# Antibody Fv design against a DUF1934 protein

The target was a DUF1934 domain-containing protein from Bacillota.

Target sequence: MAEHVQITVRSTSRFGGQEDQLIFRGTGTLEKLPEGWHLRYEAANEADGSAIVSDVKLETATHRAVVINEADSGGYGLLLDPKTPTATRIDGGDGGSLTLNVVTQEVAWQLSRQGHGFITLAYTLLIGTQPLSVLRVELTLTKEENRT

Starting Fv, numbered sequentially along each chain: VH: EVQLQESGPSLVKPSQTLSLTCSVTGDVSDEDAWSWIRKFPGNKLEYMGYIDHEGETRYHPSLKSRISITRDTSKNQYYLQLNSVTTEDTATYYCASYKLDVWGAGTTVTVSS VL: DIVLTQSPATLSVTPGDSVSLSCRASQSIYLLLHWYQQKSHESPRLLIKYTAELMSGIPSRFSGSGSGTDFTLSINSVETEDFGMYFCQQSYRFPLTFGGGTKLEIK

Predicted structure:
Amino acid sequence: MAEHVQITVRSTSRFGGQEDQLIFRGTGTLEKLPEGWHLRYEAANEADGSAIVSDVKLETATHRAVVINEADSGGYGLLLDPKTPTATRIDGGDGGSLTLNVVTQEVAWQLSRQGHGFITLAYTLLIGTQPLSVLRVELTLTKEENRT
Amino acid sequence: EVQLQESGPSLVKPSQTLSLTCSVTGDVSDEDAWSWIRKFPGNKLEYMGYIDHEGETRYHPSLKSRISITRDTSKNQYYLQLNSVTTEDTATYYCASYKLDVWGAGTTVTVSS
Amino acid sequence: DIVLTQSPATLSVTPGDSVSLSCRASQSIYLLLHWYQQKSHESPRLLIKYTAELMSGIPSRFSGSGSGTDFTLSINSVETEDFGMYFCQQSYRFPLTFGGGTKLEIK
């Protein structure tokens, strides 16, 4: 059974020497599944109103995450595994493709079936061996009140 | 470490109810969930649904009016019922873990007059 | 429902050949694509999870790649034990769906 939640997403990213922090607020559903947890949410950037739709699937046995970020111009999926680098491929429109390596520093969560808790995801995206972006994503969940 | 075995009749007449049992043995967790899948002639696989550790079920939308998955946790047995069968329900039926990483051997059911 | 289309339907090869099996999804399923092998008179066996993660005990000649809608299972230097059916399966949206399969057979 899924629980309706309010969510705040604080994303800190460093690209080159520049660090940006983005805050998204929105709602979603949190569900406990046999393999772990599934959060699906829609949230808007506080600064400019741009929206994201995301899935975060947490695997209890392996302590890792699958993250899907949907976007109008396409989206991407990541496997965040603290024990080994993973990779994701982003296809270009004209037949080019880009492979990003993913090195995961942290996957952590504390969640309840009542719809409260937090998720922390920390990882680095690389092209080959060159760091492209370092990210820390912190999600805070609270049970959505007034939902009947 | 976990073994699954399907059992039930191999022949069912049209309009009858197909009833199968999945027996699970080995290192079974109380949080495990179990699925039913069928393979039609011609090698088409269809995910039918699952039952979780709390007894809650989720079914393929096209089967929802005819399917029931139940359990007896004291026996580690999981049951499939499919009502009002037709020849199009002829298939090999498998039970499997929720993650689909452990499968039973399968049982072939023919629906024929 | 998300439709997975596998091609070719049959692939005839000699042991030692290297092959690629294709799976296409009707919509993006990101990395949530898995591969199974089913030999004659056996149940399906999970080979690859999340596009490219090789399961424990699966020979390293198997590999997976792809993203979005286009996915490939590769077998480098096919061995006689590899002949059988191969299915892809998506776990992005319920109901879970399978491809129609590729039969890998000896030439």

All structures and binding effects described here were computed predictions, not experimental measurements.

## Light-chain histidine in place of Tyr30 and tryptophan in place of Tyr92

These two mutations made predicted affinity far lower than in the starting design. Tyr30 in CDR-L1 had rested on the target's Ile68, Gly75 and Tyr76, while Tyr92 in CDR-L3 had contacted Ile68 and hydrogen-bonded to Glu70. The variant could not be placed reliably, so neither mutation could be singled out.

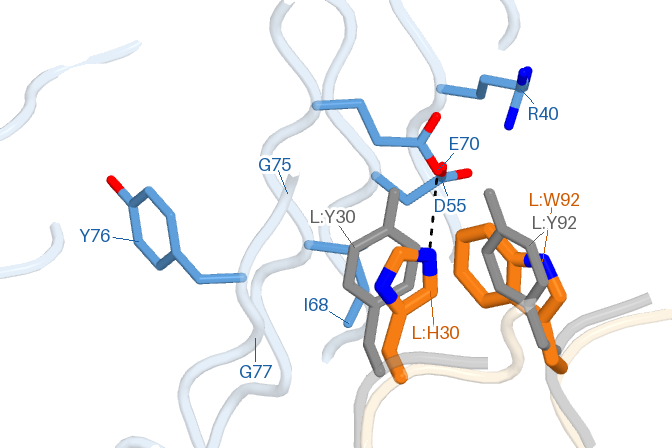
Light-chain histidine in place of Tyr30 and tryptophan in place of Tyr92 near the target's Ile68, Glu70 and Tyr76, with old side chains gray, new ones orange and target residues blue. The close-ups each come from a single predicted structure, whose polar contacts are dashed; the text goes by what most predictions agree on, which may be fewer bonds.

## Light-chain tryptophan in place of Leu31, serine in place of Leu32, arginine in place of Tyr50 and valine in place of Tyr92

The modelled interaction got much weaker, with no dependable binding position. Leu31 had covered the target's Gly77 and Leu79, and Leu32 and Tyr92 its Ile68. Tyr50 in CDR-L2 had lain against Val66 and Leu79 and hydrogen-bonded to Glu59. Putting charged and polar side chains over these hydrophobic strand residues may have been costly.

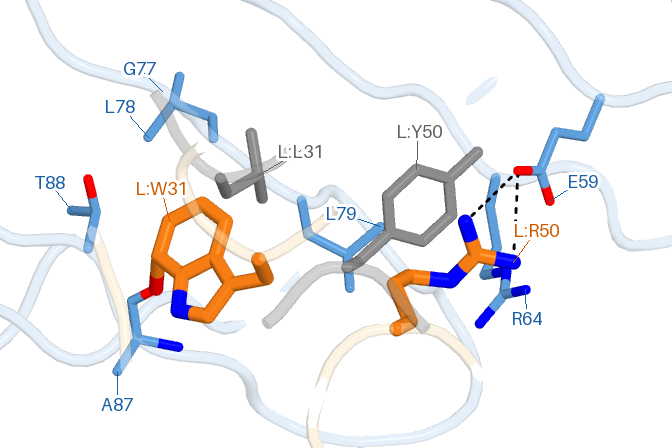
Light-chain tryptophan in place of Leu31 and arginine in place of Tyr50, with the target's Glu59, Arg64 and Leu79.

## Heavy-chain phenylalanine in place of Glu54; light-chain arginine in place of Tyr30

Predicted affinity fell sharply, and the docking became uncertain. Phenylalanine could not reproduce the salt bridge from Glu54 in CDR-H2 to the target's Arg113, and flexible, charged arginine was probably a poor substitute for the tyrosine ring.

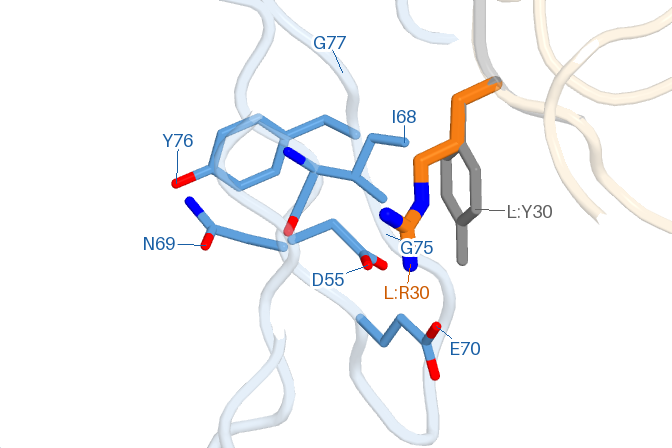
Light-chain arginine in place of Tyr30, overlaid on the earlier pose near the target's Ile68, Glu70 and Tyr76.

## Light-chain aspartate in place of Tyr30, arginine in place of Leu31, phenylalanine in place of Tyr50 and leucine in place of Ser91

This combination greatly weakened the modelled interaction and left its geometry unresolved. It put charges at two packing positions and removed the hydroxyl available to the target's Glu59, either of which might have hurt. Ser91 had bonded to the target's Lys57 through its backbone.

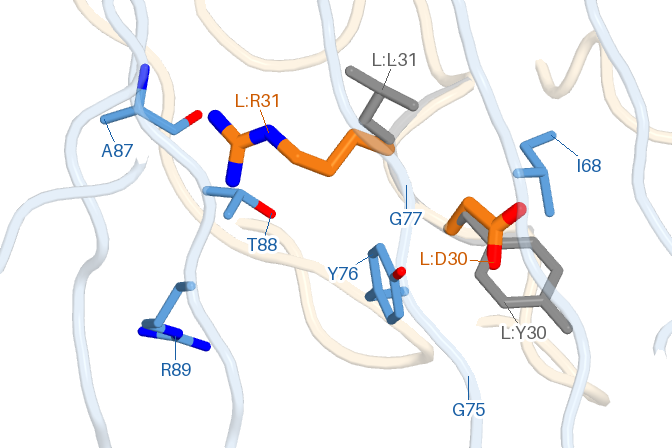
Light-chain aspartate in place of Tyr30 and arginine in place of Leu31, overlaid on the earlier pose near the target's Ile68, Tyr76 and Arg89.

## Light-chain leucine in place of Tyr92

Predicted affinity was essentially unchanged, and the starting design remained the best design so far. Leucine lost the hydrogen bond to the target's Glu70 and only grazed Lys57 and Ile68, while heavy-chain Tyr98 gained a hydrogen bond to the target's Glu35. Tyr92 thus appeared dispensable.

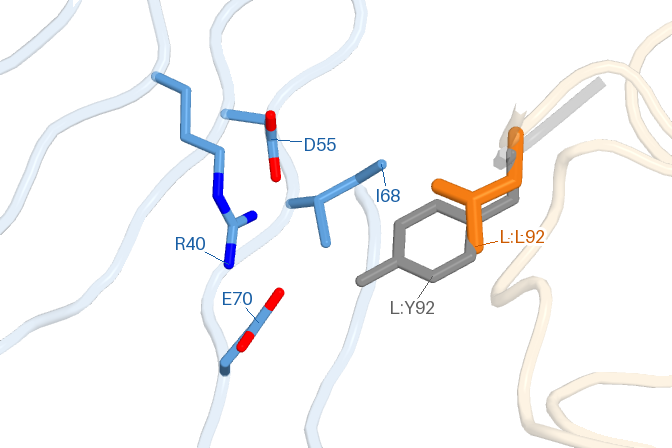
Light-chain leucine in place of Tyr92, with the target's Ile68 and Glu70.

## Heavy-chain phenylalanine in place of Glu56; light-chain threonine in place of Tyr30

A much weaker interaction was modelled, with no trustworthy pose. Glu56 had only brushed the target's Met1, so losing the broad Tyr30 ring was the likelier cause, though the pair was not separated.

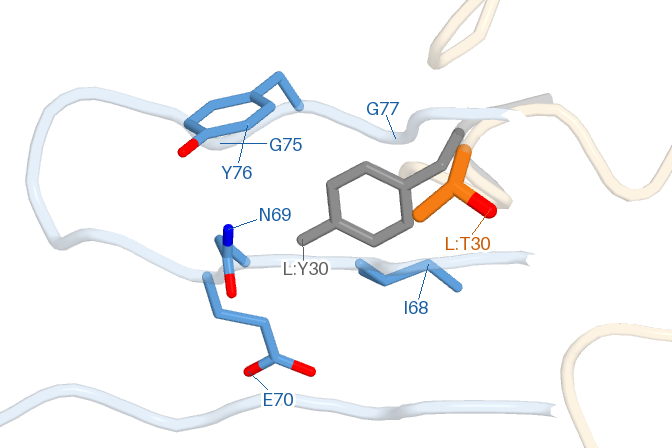
Light-chain threonine in place of Tyr30, overlaid on the earlier pose near the target's Ile68, Gly75 and Tyr76.

## Heavy-chain lysine in place of Glu54 and methionine in place of Tyr98; light-chain glutamine in place of Tyr30 and threonine in place of Ser91

Predicted affinity was lower, and the Fv docked differently. Lys54, now sharing the charge of the target's Arg113, had no lasting contact. Met98 in CDR-H3 met the target's Asp94, whereas tyrosine had lain on Pro34 and Glu35. Gln30 kept only the target's Tyr76, and Thr91 bonded to Gly93 and Asp94. These new contacts apparently did not repay the losses.

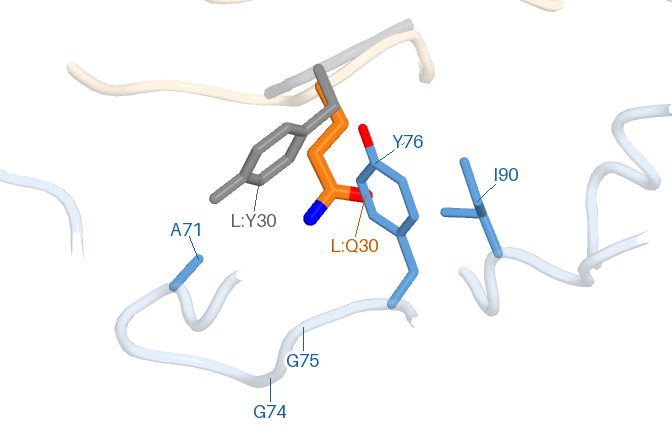
Light-chain glutamine in place of Tyr30, with the old binder overlaid on the new pose near the target's Gly75 and Tyr76.

## Heavy-chain aspartate in place of His53

The modelled interaction got stronger, making this variant the best design so far. Histidine had skimmed the target's Arg113, and aspartate made no persistent contact, so direct contacts did not explain the gain. Extra negative charge near that arginine may have helped. Elsewhere, heavy-chain Tyr50 gained packing against the target's Pro34, and heavy-chain Tyr98 a hydrogen bond to its Glu35.

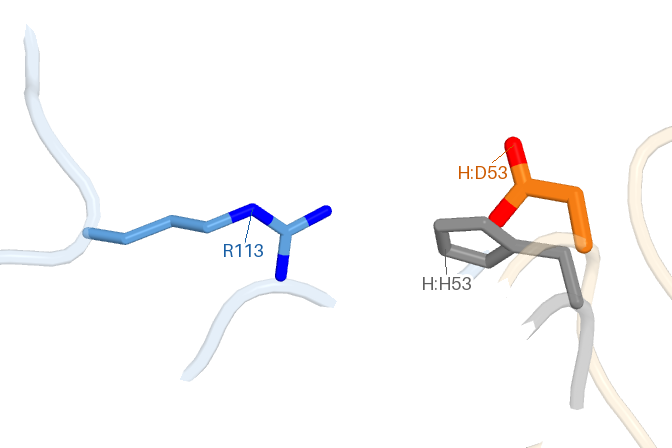
Heavy-chain aspartate in place of His53, with the target's Arg113.

## Light-chain valine in place of Lys49 and alanine in place of Ser91

Predicted affinity held level, and neither mutation was kept. Framework position 49 was marginal with either side chain. Ala91 retained the bond to the target's Lys57, as expected for one made by the backbone. Light-chain Glu53 traded its salt bridge with the target's Arg64 for packing against Leu79.

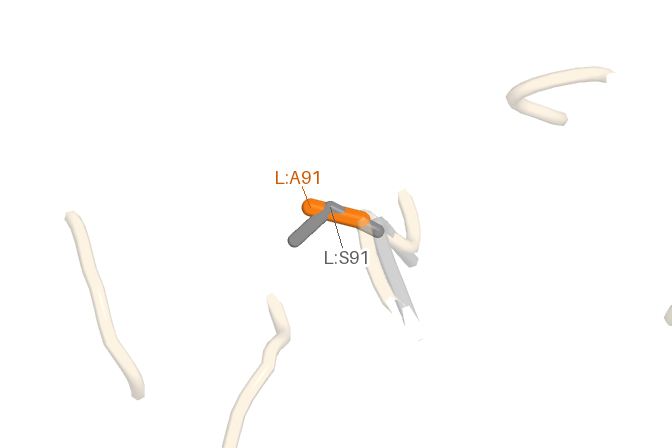
Light-chain alanine in place of Ser91, with no target residue close enough to draw.

## Heavy-chain glutamine in place of Glu54; light-chain leucine in place of Tyr30

The variant had far lower predicted affinity and no credible docking. Glutamine kept the shape of glutamate without its charge for the target's Arg113. Leucine stayed hydrophobic but lacked a flat ring to lay over the target's Gly75. Either loss could have been responsible.

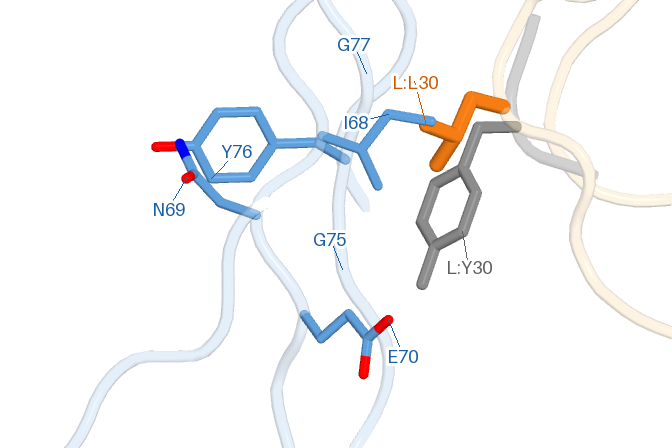
Light-chain leucine in place of Tyr30, overlaid on the earlier pose near the target's Ile68, Gly75 and Tyr76.

## Heavy-chain aspartate in place of Glu56; light-chain phenylalanine in place of Leu31, serine in place of Ala52 and leucine in place of Tyr92

Together these raised predicted affinity, and all four were carried forward. Phe31 kept leucine's contacts with the target's Gly77 and Leu79 and added Val66 and Leu78, plausibly because glycine left room for a ring. Asp56 hydrogen-bonded to the target's Met1 backbone, where glutamate had made no stable contact. Position 52 stayed off the interface.

Leu92 sat against the target's Ile68, and light-chain Tyr30 took over the hydrogen bond to Glu70. In the heavy chain, Asp53 formed a salt bridge with the target's Arg113 and Lys99 reached its Glu35, while the recently gained Tyr50 and Tyr98 contacts disappeared. No single mutation could be credited.

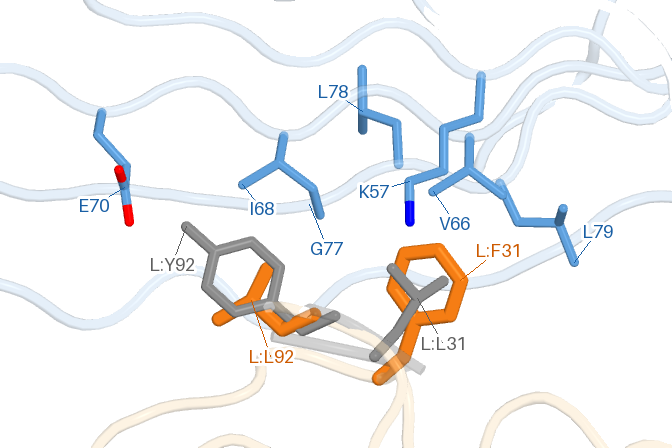
Light-chain phenylalanine in place of Leu31 and leucine in place of Tyr92, with the target's Val66, Ile68, Gly77 and Leu79.

## Heavy-chain aspartate in place of Glu54 and asparagine in place of Lys99

This pair strengthened the modelled interaction and became the best design so far. The shorter Asp54 preserved the salt bridge to the target's Arg113, with less packing. Asn99 scarcely reached the target's Glu35, which lysine had lain against, but heavy-chain Tyr98 gained contact with its Leu33. The contacts did not clearly account for the improvement.

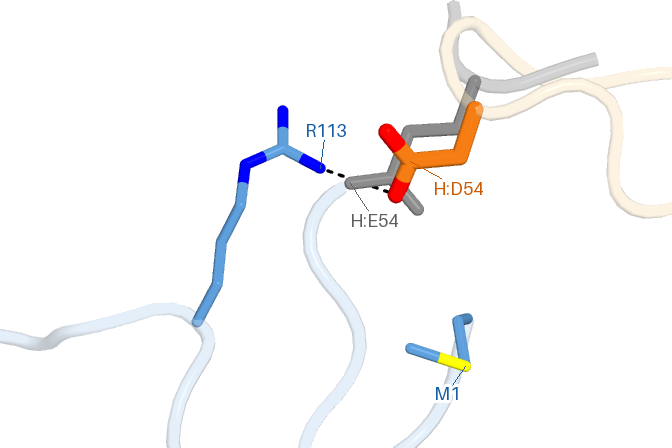
Heavy-chain aspartate in place of Glu54, with the target's Met1 and Arg113.

## Heavy-chain glutamate in place of Asp56; light-chain asparagine in place of Tyr30, tyrosine in place of Phe31 and asparagine in place of Tyr50

Predicted affinity dropped steeply, and the pose shifted. Asn50 lost tyrosine's contacts, while Tyr31 moved toward the target's Glu59 and Arg64. Asn30 reached the target's Val66, Ile68 and Leu78 backbone but left the stretch from Gly75 to Gly77. Glu56 only grazed the target, and heavy-chain Asp53 lost its salt bridge. New polar bonds seemingly could not replace two well-seated rings.

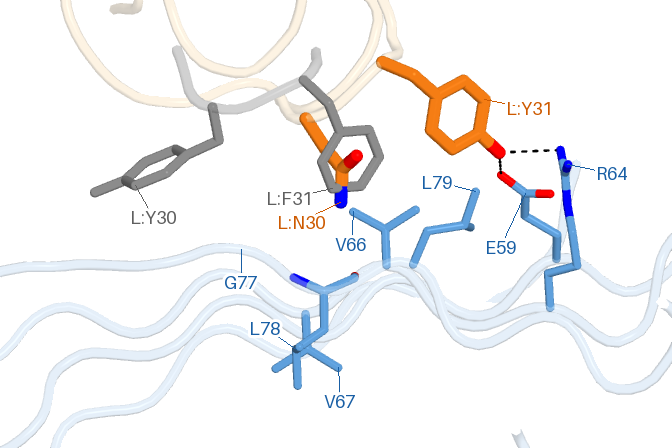
Light-chain asparagine in place of Tyr30 and tyrosine in place of Phe31, with the target's Glu59, Arg64, Val66 and Leu78.

## Heavy-chain tyrosine in place of Asp56

The modelled interaction got weaker. Both side chains lay against the target's Met1, so the contacts offered no explanation. A small acid may have suited the chain's amino terminus better than a bulky ring.

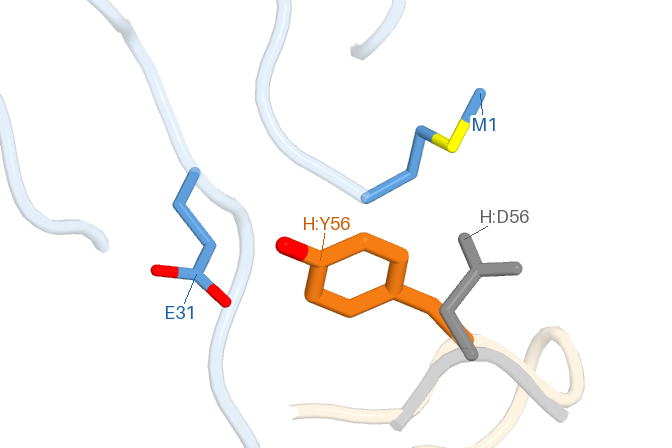
Heavy-chain tyrosine in place of Asp56, with the target's Met1 and Glu31.

## Heavy-chain serine in place of Glu31, phenylalanine in place of Tyr50 and glycine in place of Asn99; light-chain aspartate in place of Glu53

Predicted affinity was far lower. Phe50 lacked the hydroxyl that had bonded to the target's Glu31 and lost steady contact, although heavy-chain Arg58 gained a salt bridge there. Heavy-chain positions 31 and 99 remained peripheral, and light-chain Asp53 still paired with the target's Arg64. The lost hydrogen bond or a glycine-loosened CDR-H3 may have contributed, but the size of the drop was unexplained.

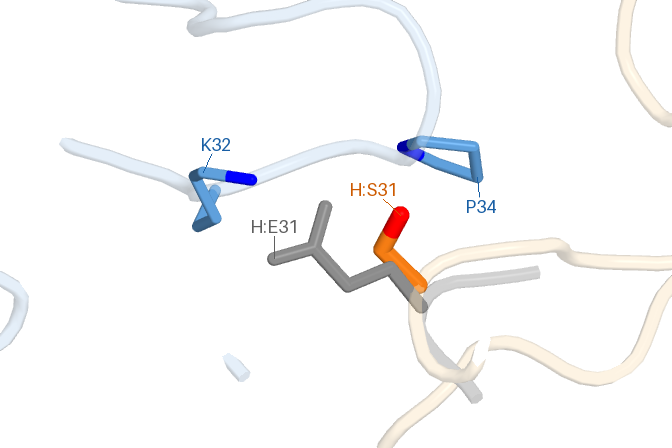
Heavy-chain serine in place of Glu31, with the target's Lys32 and Pro34.

## The resulting design

The best design overall had a confidently modelled interface and far higher predicted affinity than the start. It carried heavy-chain Asp53, Asp54, Asp56 and Asn99, and light-chain Phe31, Ser52 and Leu92.

Final Fv: VH: EVQLQESGPSLVKPSQTLSLTCSVTGDVSDEDAWSWIRKFPGNKLEYMGYIDDDGDTRYHPSLKSRISITRDTSKNQYYLQLNSVTTEDTATYYCASYNLDVWGAGTTVTVSS VL: DIVLTQSPATLSVTPGDSVSLSCRASQSIYFLLHWYQQKSHESPRLLIKYTSELMSGIPSRFSGSGSGTDFTLSINSVETEDFGMYFCQQSLRFPLTFGGGTKLEIK

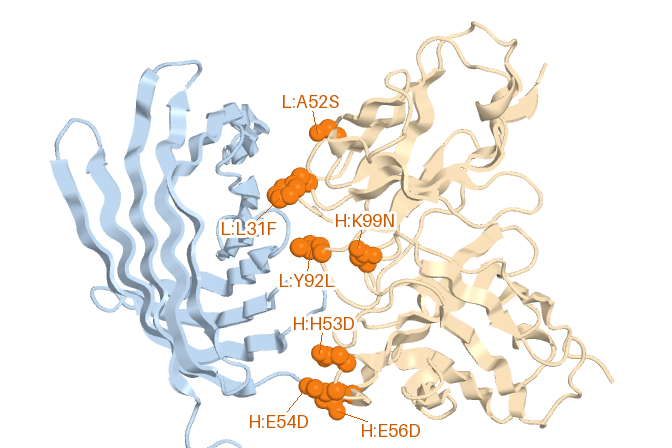
The final complex, with the target pale blue, the binder pale orange and side chains that differ from the start as orange spheres.

## What the predictions favored

On the target's strands, the predictions favored light-chain aromatic rings: Tyr30 over Ile68 and Gly75 to Gly77, Phe31 over Val66 and Gly77 to Leu79, and Tyr50 reaching Glu59. Every variant that replaced light-chain Tyr30 or Tyr50 fared worse, though neither was changed alone. Leucines at light-chain positions 32 and 92 sufficed against the target's Ile68, and position 91 worked through its backbone.

At the target's loops, the predictions favored short heavy-chain acids, with Asp53 and Asp54 facing Arg113 and Asp56 beside Met1. Heavy-chain Tyr98 covered the target's Leu33 and Pro34, and heavy-chain Tyr50 bonded to its Glu31. The changes to avoid were removing these tyrosines, putting charges on the light-chain packing positions, losing the acid at heavy-chain position 54 and placing a bulky ring at heavy-chain position 56. Only the last was tested in isolation.